# Swaps in a minibinder against S23 ribosomal protein

The target was S23 ribosomal protein, or possibly one domain of it. Its binding site was a mostly helical surface, with hydrophobic patches set among charged side chains.

Target sequence: MDNLLVWKKAHELTLKIYEATKDFPRDELFGLTSQMRRASTSIPCNIVEGKARGSSKEFKRFLLIARGSLEELKYQIMLSKDLNYIDEEKHDVLQEKAKEVGRLLNGLMVSVDKSGK

Starting binder, 68 residues: SERIERKLERQRDAQRNVFGYLQAALDSPKDDDDDDDNDKLVAALEQRMARLRDFFARVREALLARAS

The binder met the site with two helices and their connecting loop. All structures and binding outcomes here came from computation, not experiment. Each step applied several swaps to the baseline, the best design up to that point. Swaps always refer to binder residues, and target residues are labelled as such.

## Step 1: N17->F/A25->V

In helix 1, N17 lay against target E71, while A25 touched target I65 and made a backbone hydrogen bond to target R61. Once these swaps were introduced, predicted binding weakened, and the baseline stayed. F17 still met target E71 and V25 added packing on target R61 and L64, but helix 2 lost contacts. The extra bulk may have shifted the binder.

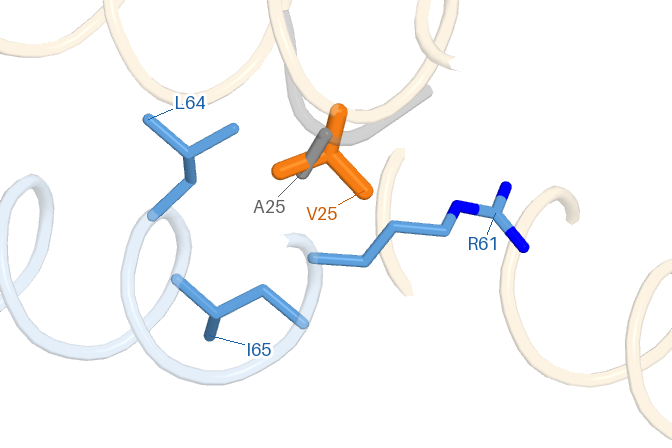
A25->V beside target R61, L64 and I65, with the old side chain gray, the new one orange and target residues blue. Dashes in these pictures mark polar contacts in a single prediction; the discussion ignores those that don't recur across predictions.

## Step 2: L22->Q/L45->V

L22 in helix 1 and L45 in helix 2 both rested on target I65. For binding to the target, the pair was predicted to be very unfavorable and was dropped. No reliable pose emerged. Polar glutamine may have suited this hydrophobic contact poorly, though its effect was not isolated.

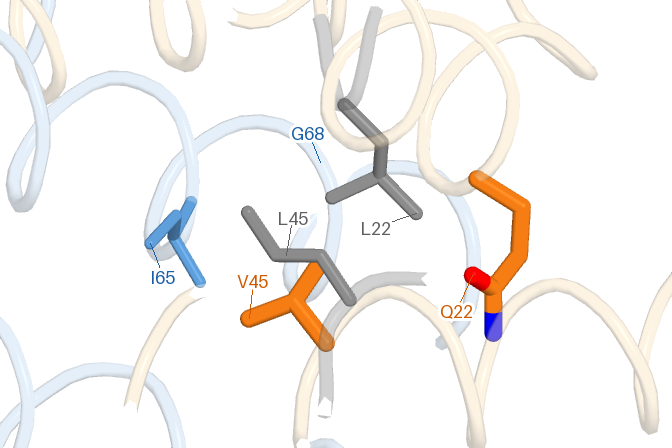
L22->Q/L45->V laid onto the earlier pose, near target I65 and G68.

## Step 3: Q11->L/V42->I

Q11 in helix 1 leaned on target Y75, and V42 in helix 2 grazed target R61. Looking at these swaps, the computed binding verdict was neutral, so the baseline stood. Both new side chains kept the old contacts, which probably explained the similar result.

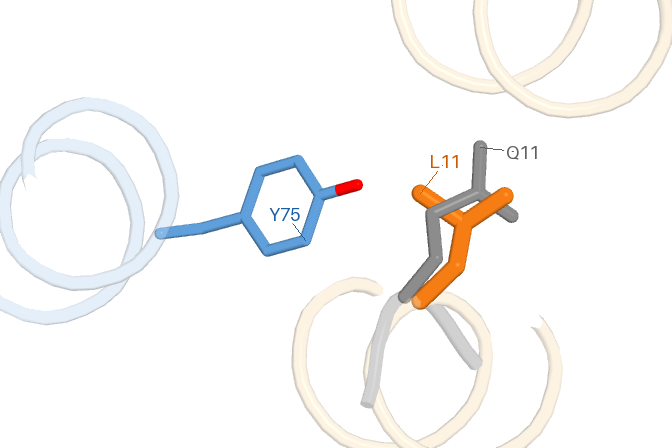
Q11->L beside target Y75.

## Step 4: A14->S/D31->S/L52->F

A14 in helix 1 touched target Y75, loop residue D31 formed a salt bridge with target K57, and L52 in helix 2 met target E72. With these swaps in the binder, predicted affinity fell sharply, and they were discarded. S14 and F52 kept their partners, but S31 lost the salt bridge, one possible contributor.

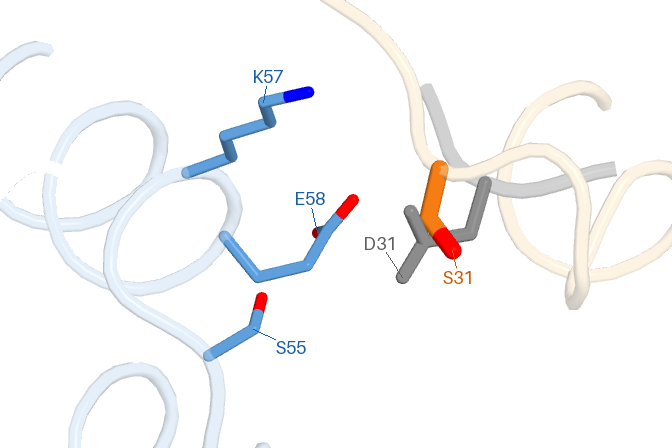
D31->S near target S55, K57 and E58.

## Step 5: Y21->I/A24->V/F55->N

In helix 1, Y21 covered target R67, G68 and E71, and A24 touched target L64. F55 in helix 2 contacted target Q35, Y75 and L79. The variant's modelled affinity was far lower than that of the baseline, which stayed. V24 kept its partner, I21 traded target E71 for L64, and N55 only brushed target Q35. Removing two broad aromatic surfaces probably loosened the packing.

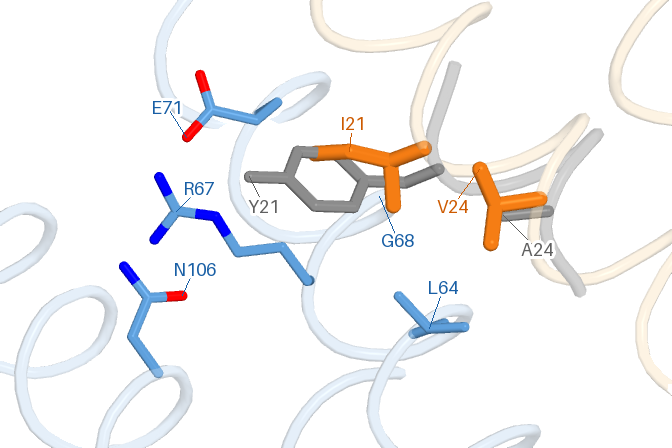
Y21->I/A24->V with target L64, R67, G68, E71 and N106.

## Step 6: Y21->R/L26->I/V42->F

Y21 lay across target R67, G68 and E71, while L26 in helix 1 and V42 scarcely reached target R61. Once swapped, the design became a much weaker predicted binder and was set aside. It could not be placed with confidence. Repulsion between the new arginine and target R67 was one plausible cause.

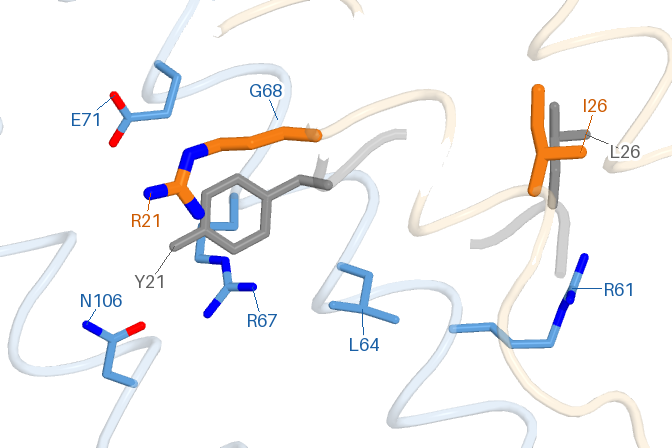
Y21->R/L26->I with target R61, L64, R67, G68, E71 and N106.

## Step 7: L22->F/L45->F

Both leucines sat against target I65. The predicted effect on binding was unfavorable, and the baseline remained. Both rings retained that contact, and F22 also reached target G68 and S69, but binder L41 and R48 lost some packing. The rings may have crowded the space between the helices.

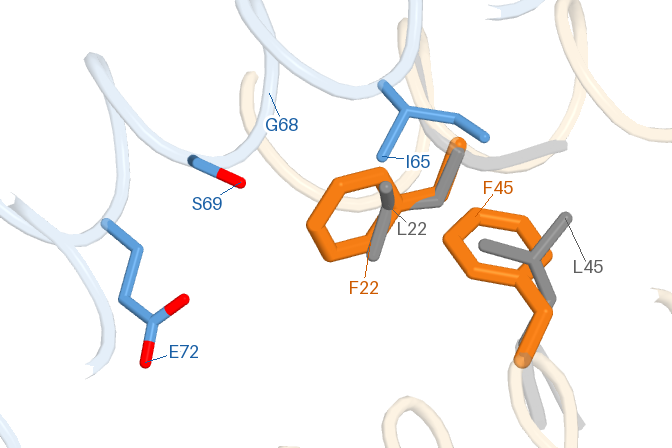
L22->F/L45->F near target I65, G68, S69 and E72.

## Step 8: L26->G/N38->D/R48->L

L26 grazed target R61. In helix 2, N38 hydrogen-bonded to that arginine, while R48 bonded to target S69 and paired with target E72. The computed verdict on these swaps was strongly unfavorable, and none was kept. D38 formed a salt bridge with target R61 but sat near the like charge of target E58, and G26 and L48 made little contact. Leaving target E72 unpaired may have hurt, as may placing flexible glycine in a helix.

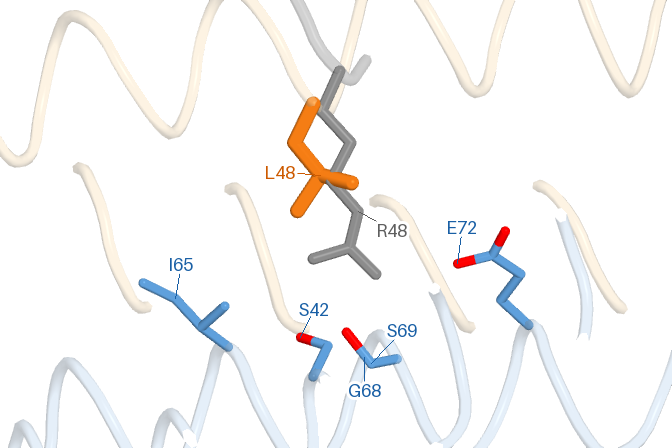
R48->L with target S42, I65, G68, S69 and E72.

## Step 9: N17->D/L26->G/P29->F

N17 touched target E71, L26 brushed target R61, and loop residue P29 rested on target K57. When these swaps went in, expected affinity fell, leaving the baseline unchanged. F29 settled on target R61, F62 and I65, while binder A25 and N38 lost their hydrogen bonds to target R61. This rearrangement, or repulsion between D17 and target E71, may have outweighed the new packing.

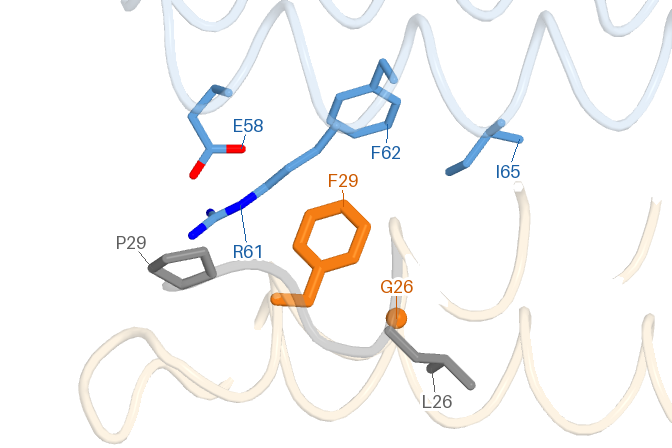
P29->F/L26->G near target E58, R61, F62 and I65, with the old binder laid onto the new pose.

## Step 10: A14->Y/L52->N

A14 sat against target Y75 and L52 against target E72. This variant had lower predicted affinity than the baseline and was dropped. Y14 spread over target K74, Y75 and M78, and N52 added a hydrogen bond to target E72, but binder F55 lost target L79. The contacts did not clearly explain the decline.

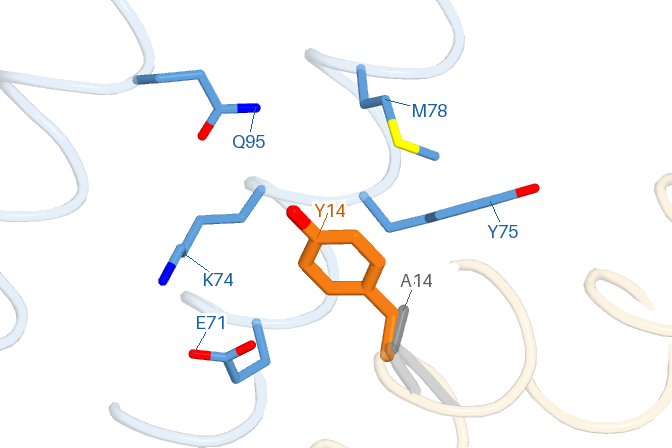
A14->Y with target E71, K74, Y75, M78 and Q95.

## Step 11: Q11->L/N17->A/L45->V

Q11 contacted target Y75, N17 target E71, and L45 target I65. Once these swaps were introduced, the design became a tighter predicted binder and the new baseline. All three positions kept their partners, while in the loop K30 gained packing on target R61 and D31 a backbone hydrogen bond to target E58. Alanine favors helices more than asparagine does and may have steadied helix 1, but no single swap could be credited.

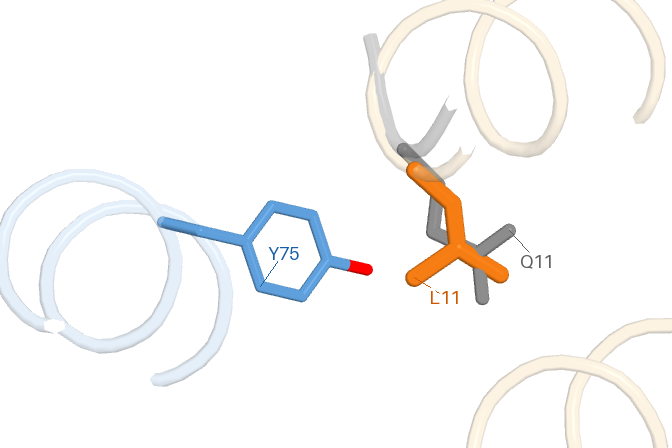
Q11->L next to target Y75.

## Step 12: Y21->R/L52->H

Y21 still covered target R67, G68 and E71, and L52 met target E72. The pair was computed to be highly unfavorable for binding and was discarded. No dependable pose was found, as with the earlier arginine at position 21. A positive charge beside target R67 was again a possible cause.

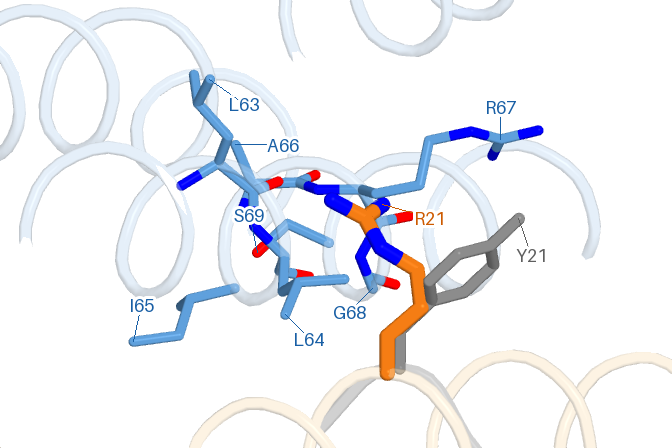
Y21->R laid onto the earlier pose, with target residues L63 through S69.

## Step 13: A14->M/A24->M/L26->F

A14 touched target Y75, A24 touched target L64, and L26 hardly reached target R61. Looking at this set, the predicted verdict was strongly unfavorable, and the baseline stood. The bound position was uncertain. Three larger side chains may have kept helix 1 from seating closely.

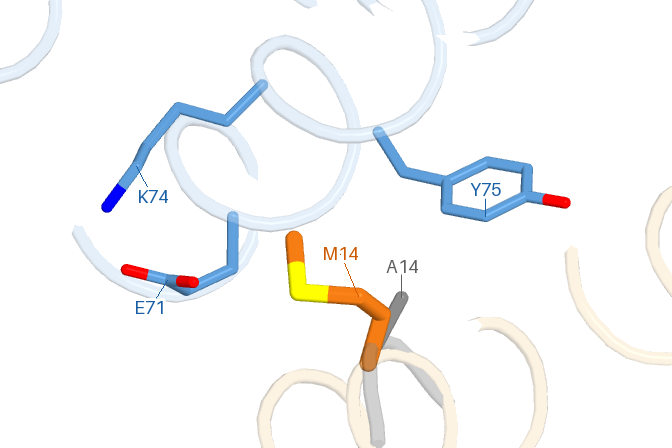
A14->M near target E71, K74 and Y75.

## Step 14: D31->N/D37->Q/L41->A

D31 hydrogen-bonded to target S55 and E58. In helix 2, D37 grazed target R53, and L41 lay on target F62 and I65. With these swaps in place, modelled affinity fell, so they were not kept. Q37 leaned on target R53, but N31 lost the hydrogen bonds and A41 had no lasting contact. A looser loop and reduced hydrophobic packing were both plausible costs.

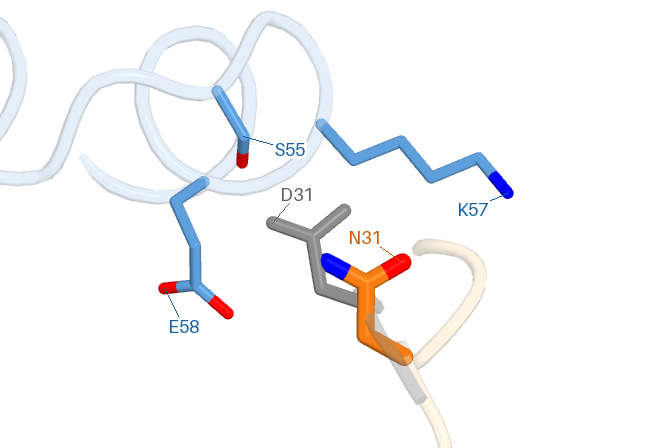
D31->N beside target S55, K57 and E58.

## Step 15: R10->M/L52->K/V59->L

R10 in helix 1 touched target M78, while in helix 2 L52 met target E72 and V59 target Y75. The variant's predicted affinity was far below that of the baseline, which remained. M10 kept its partner, K52 gained a salt bridge to target E72, and L59 added target L79. These contacts did not explain the loss, though partly burying lysine may have been costly.

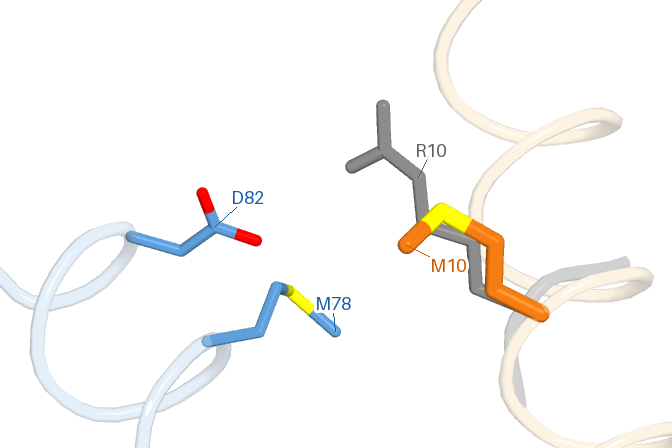
R10->M near target M78 and D82.

## Step 16: R48->E/V59->A

R48 hydrogen-bonded to target S42 and S69 and paired with target E72, while V59 touched target Y75. Once both swaps were made, predicted binding tightened, and this design became the baseline. A59 made little contact. E48 formed a salt bridge with target R38 despite lying near target E72, and binder R51 took over the bridge to target E72 and bonded to target Q35. The rearranged charge network may have helped, although neither swap was tested alone.

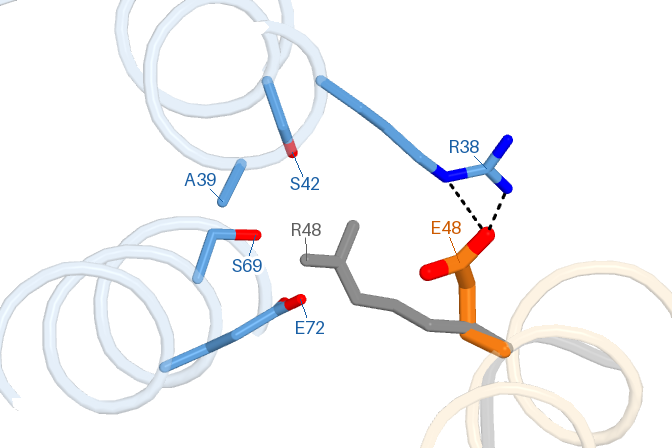
R48->E with target R38, A39, S42, S69 and E72.

## Step 17: Y21->F/P29->A/D37->R

Y21 covered target R67, G68 and E71, P29 touched target K57, and D37 now paired with target R53. Together the swaps had essentially no predicted effect on binding, so the baseline stayed. F21 kept the ring's contacts and added target L64, A29 brushed target R61, and R37 paired with target E58. The ring at position 21 seemed to matter more than its hydroxyl.

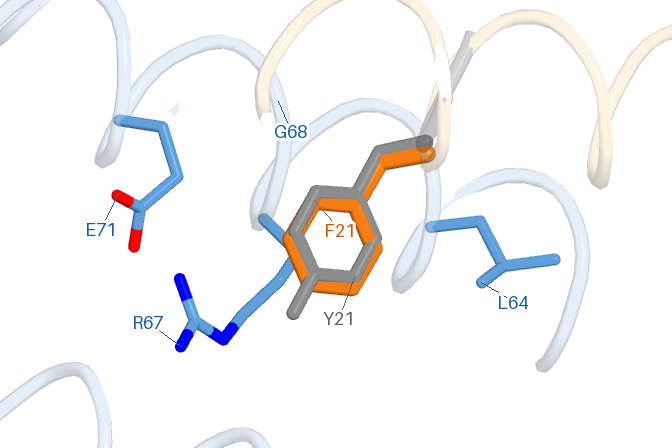
Y21->F beside target L64, R67, G68 and E71.

## Step 18: A25->Q/D37->E/N38->Y

A25 and N38 both hydrogen-bonded to target R61, A25 also touched target I65, and D37 paired with target R53. The modelled binding verdict was very unfavorable, and the swaps were dropped. No trustworthy pose resulted. Larger residues may have crowded target R61.

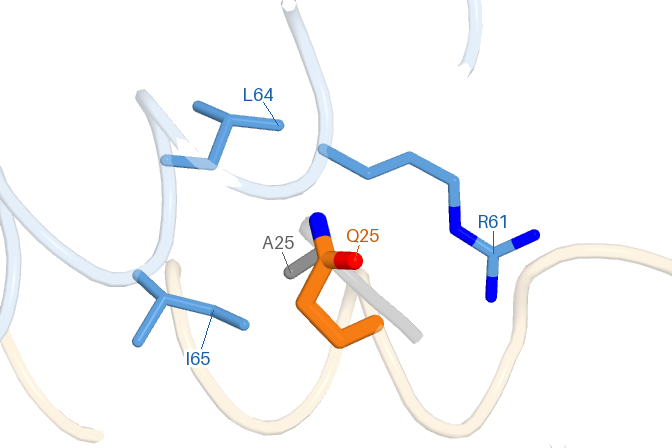
A25->Q near target R61, L64 and I65.

## Step 19: A14->D/R51->Y

A14 rested on target Y75, and R51 in helix 2 engaged target Q35, R38 and E72. When these swaps were put in, predicted affinity fell steeply, and the baseline stood. The binder had no well-defined placement. Charge against an aromatic ring and removal of the salt bridge to target E72 were both possible reasons.

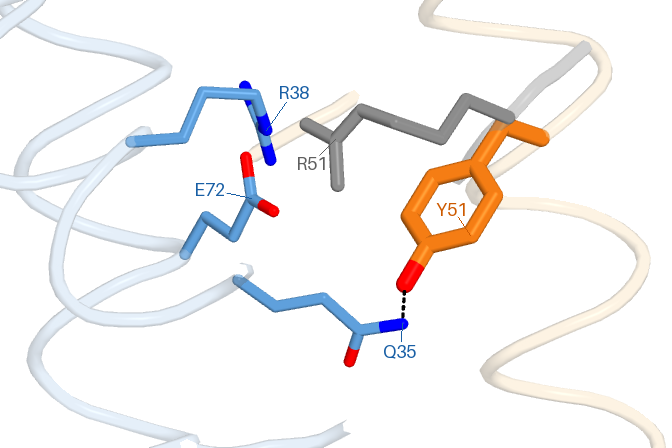
R51->Y with target Q35, R38 and E72.

## Final design: Q11->L/N17->A/L45->V/R48->E/V59->A

The best design combined steps 11 and 16. It was predicted to bind better than the start, with a confidently modelled interface.

Final sequence: SERIERKLERLRDAQRAVFGYLQAALDSPKDDDDDDDNDKLVAAVEQEMARLRDFFARAREALLARAS

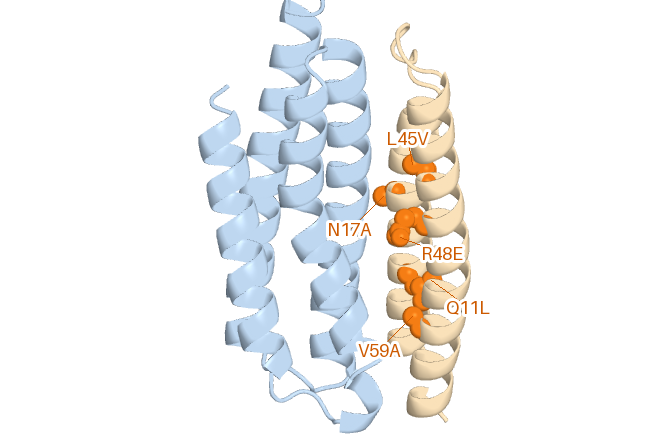
The final complex, with the target pale blue, the binder pale orange and side chains that differ from the start as orange spheres.

## What the target wanted from a binder

Because swaps always came in groups, these preferences were inferences. On binder helix 1, the predictions favored tyrosine or phenylalanine at position 21, over target R67, G68 and E71, with small alanines at 14, 17, 24 and 25. Around target I65, they favored the aliphatic binder residues L22, L41 and V45. Further along, the best design kept binder L11 and F55 on target Y75, and binder L52 against target E72.

Among polar contacts, the predictions favored binder E48 opposite target R38, with binder R51 pairing with target E72. They also favored keeping the hydrogen bonds from binder D31 to target S55 and E58, and from binder N38 to target R61.

The changes to avoid were those seen only in weaker predicted binders: a non-aromatic residue at 21, larger residues at 14, 24 or 25, glutamine at 22, paired rings at 22 and 45, and every tested replacement of L26 or L52. Extra contacts alone did not ensure better predicted binding.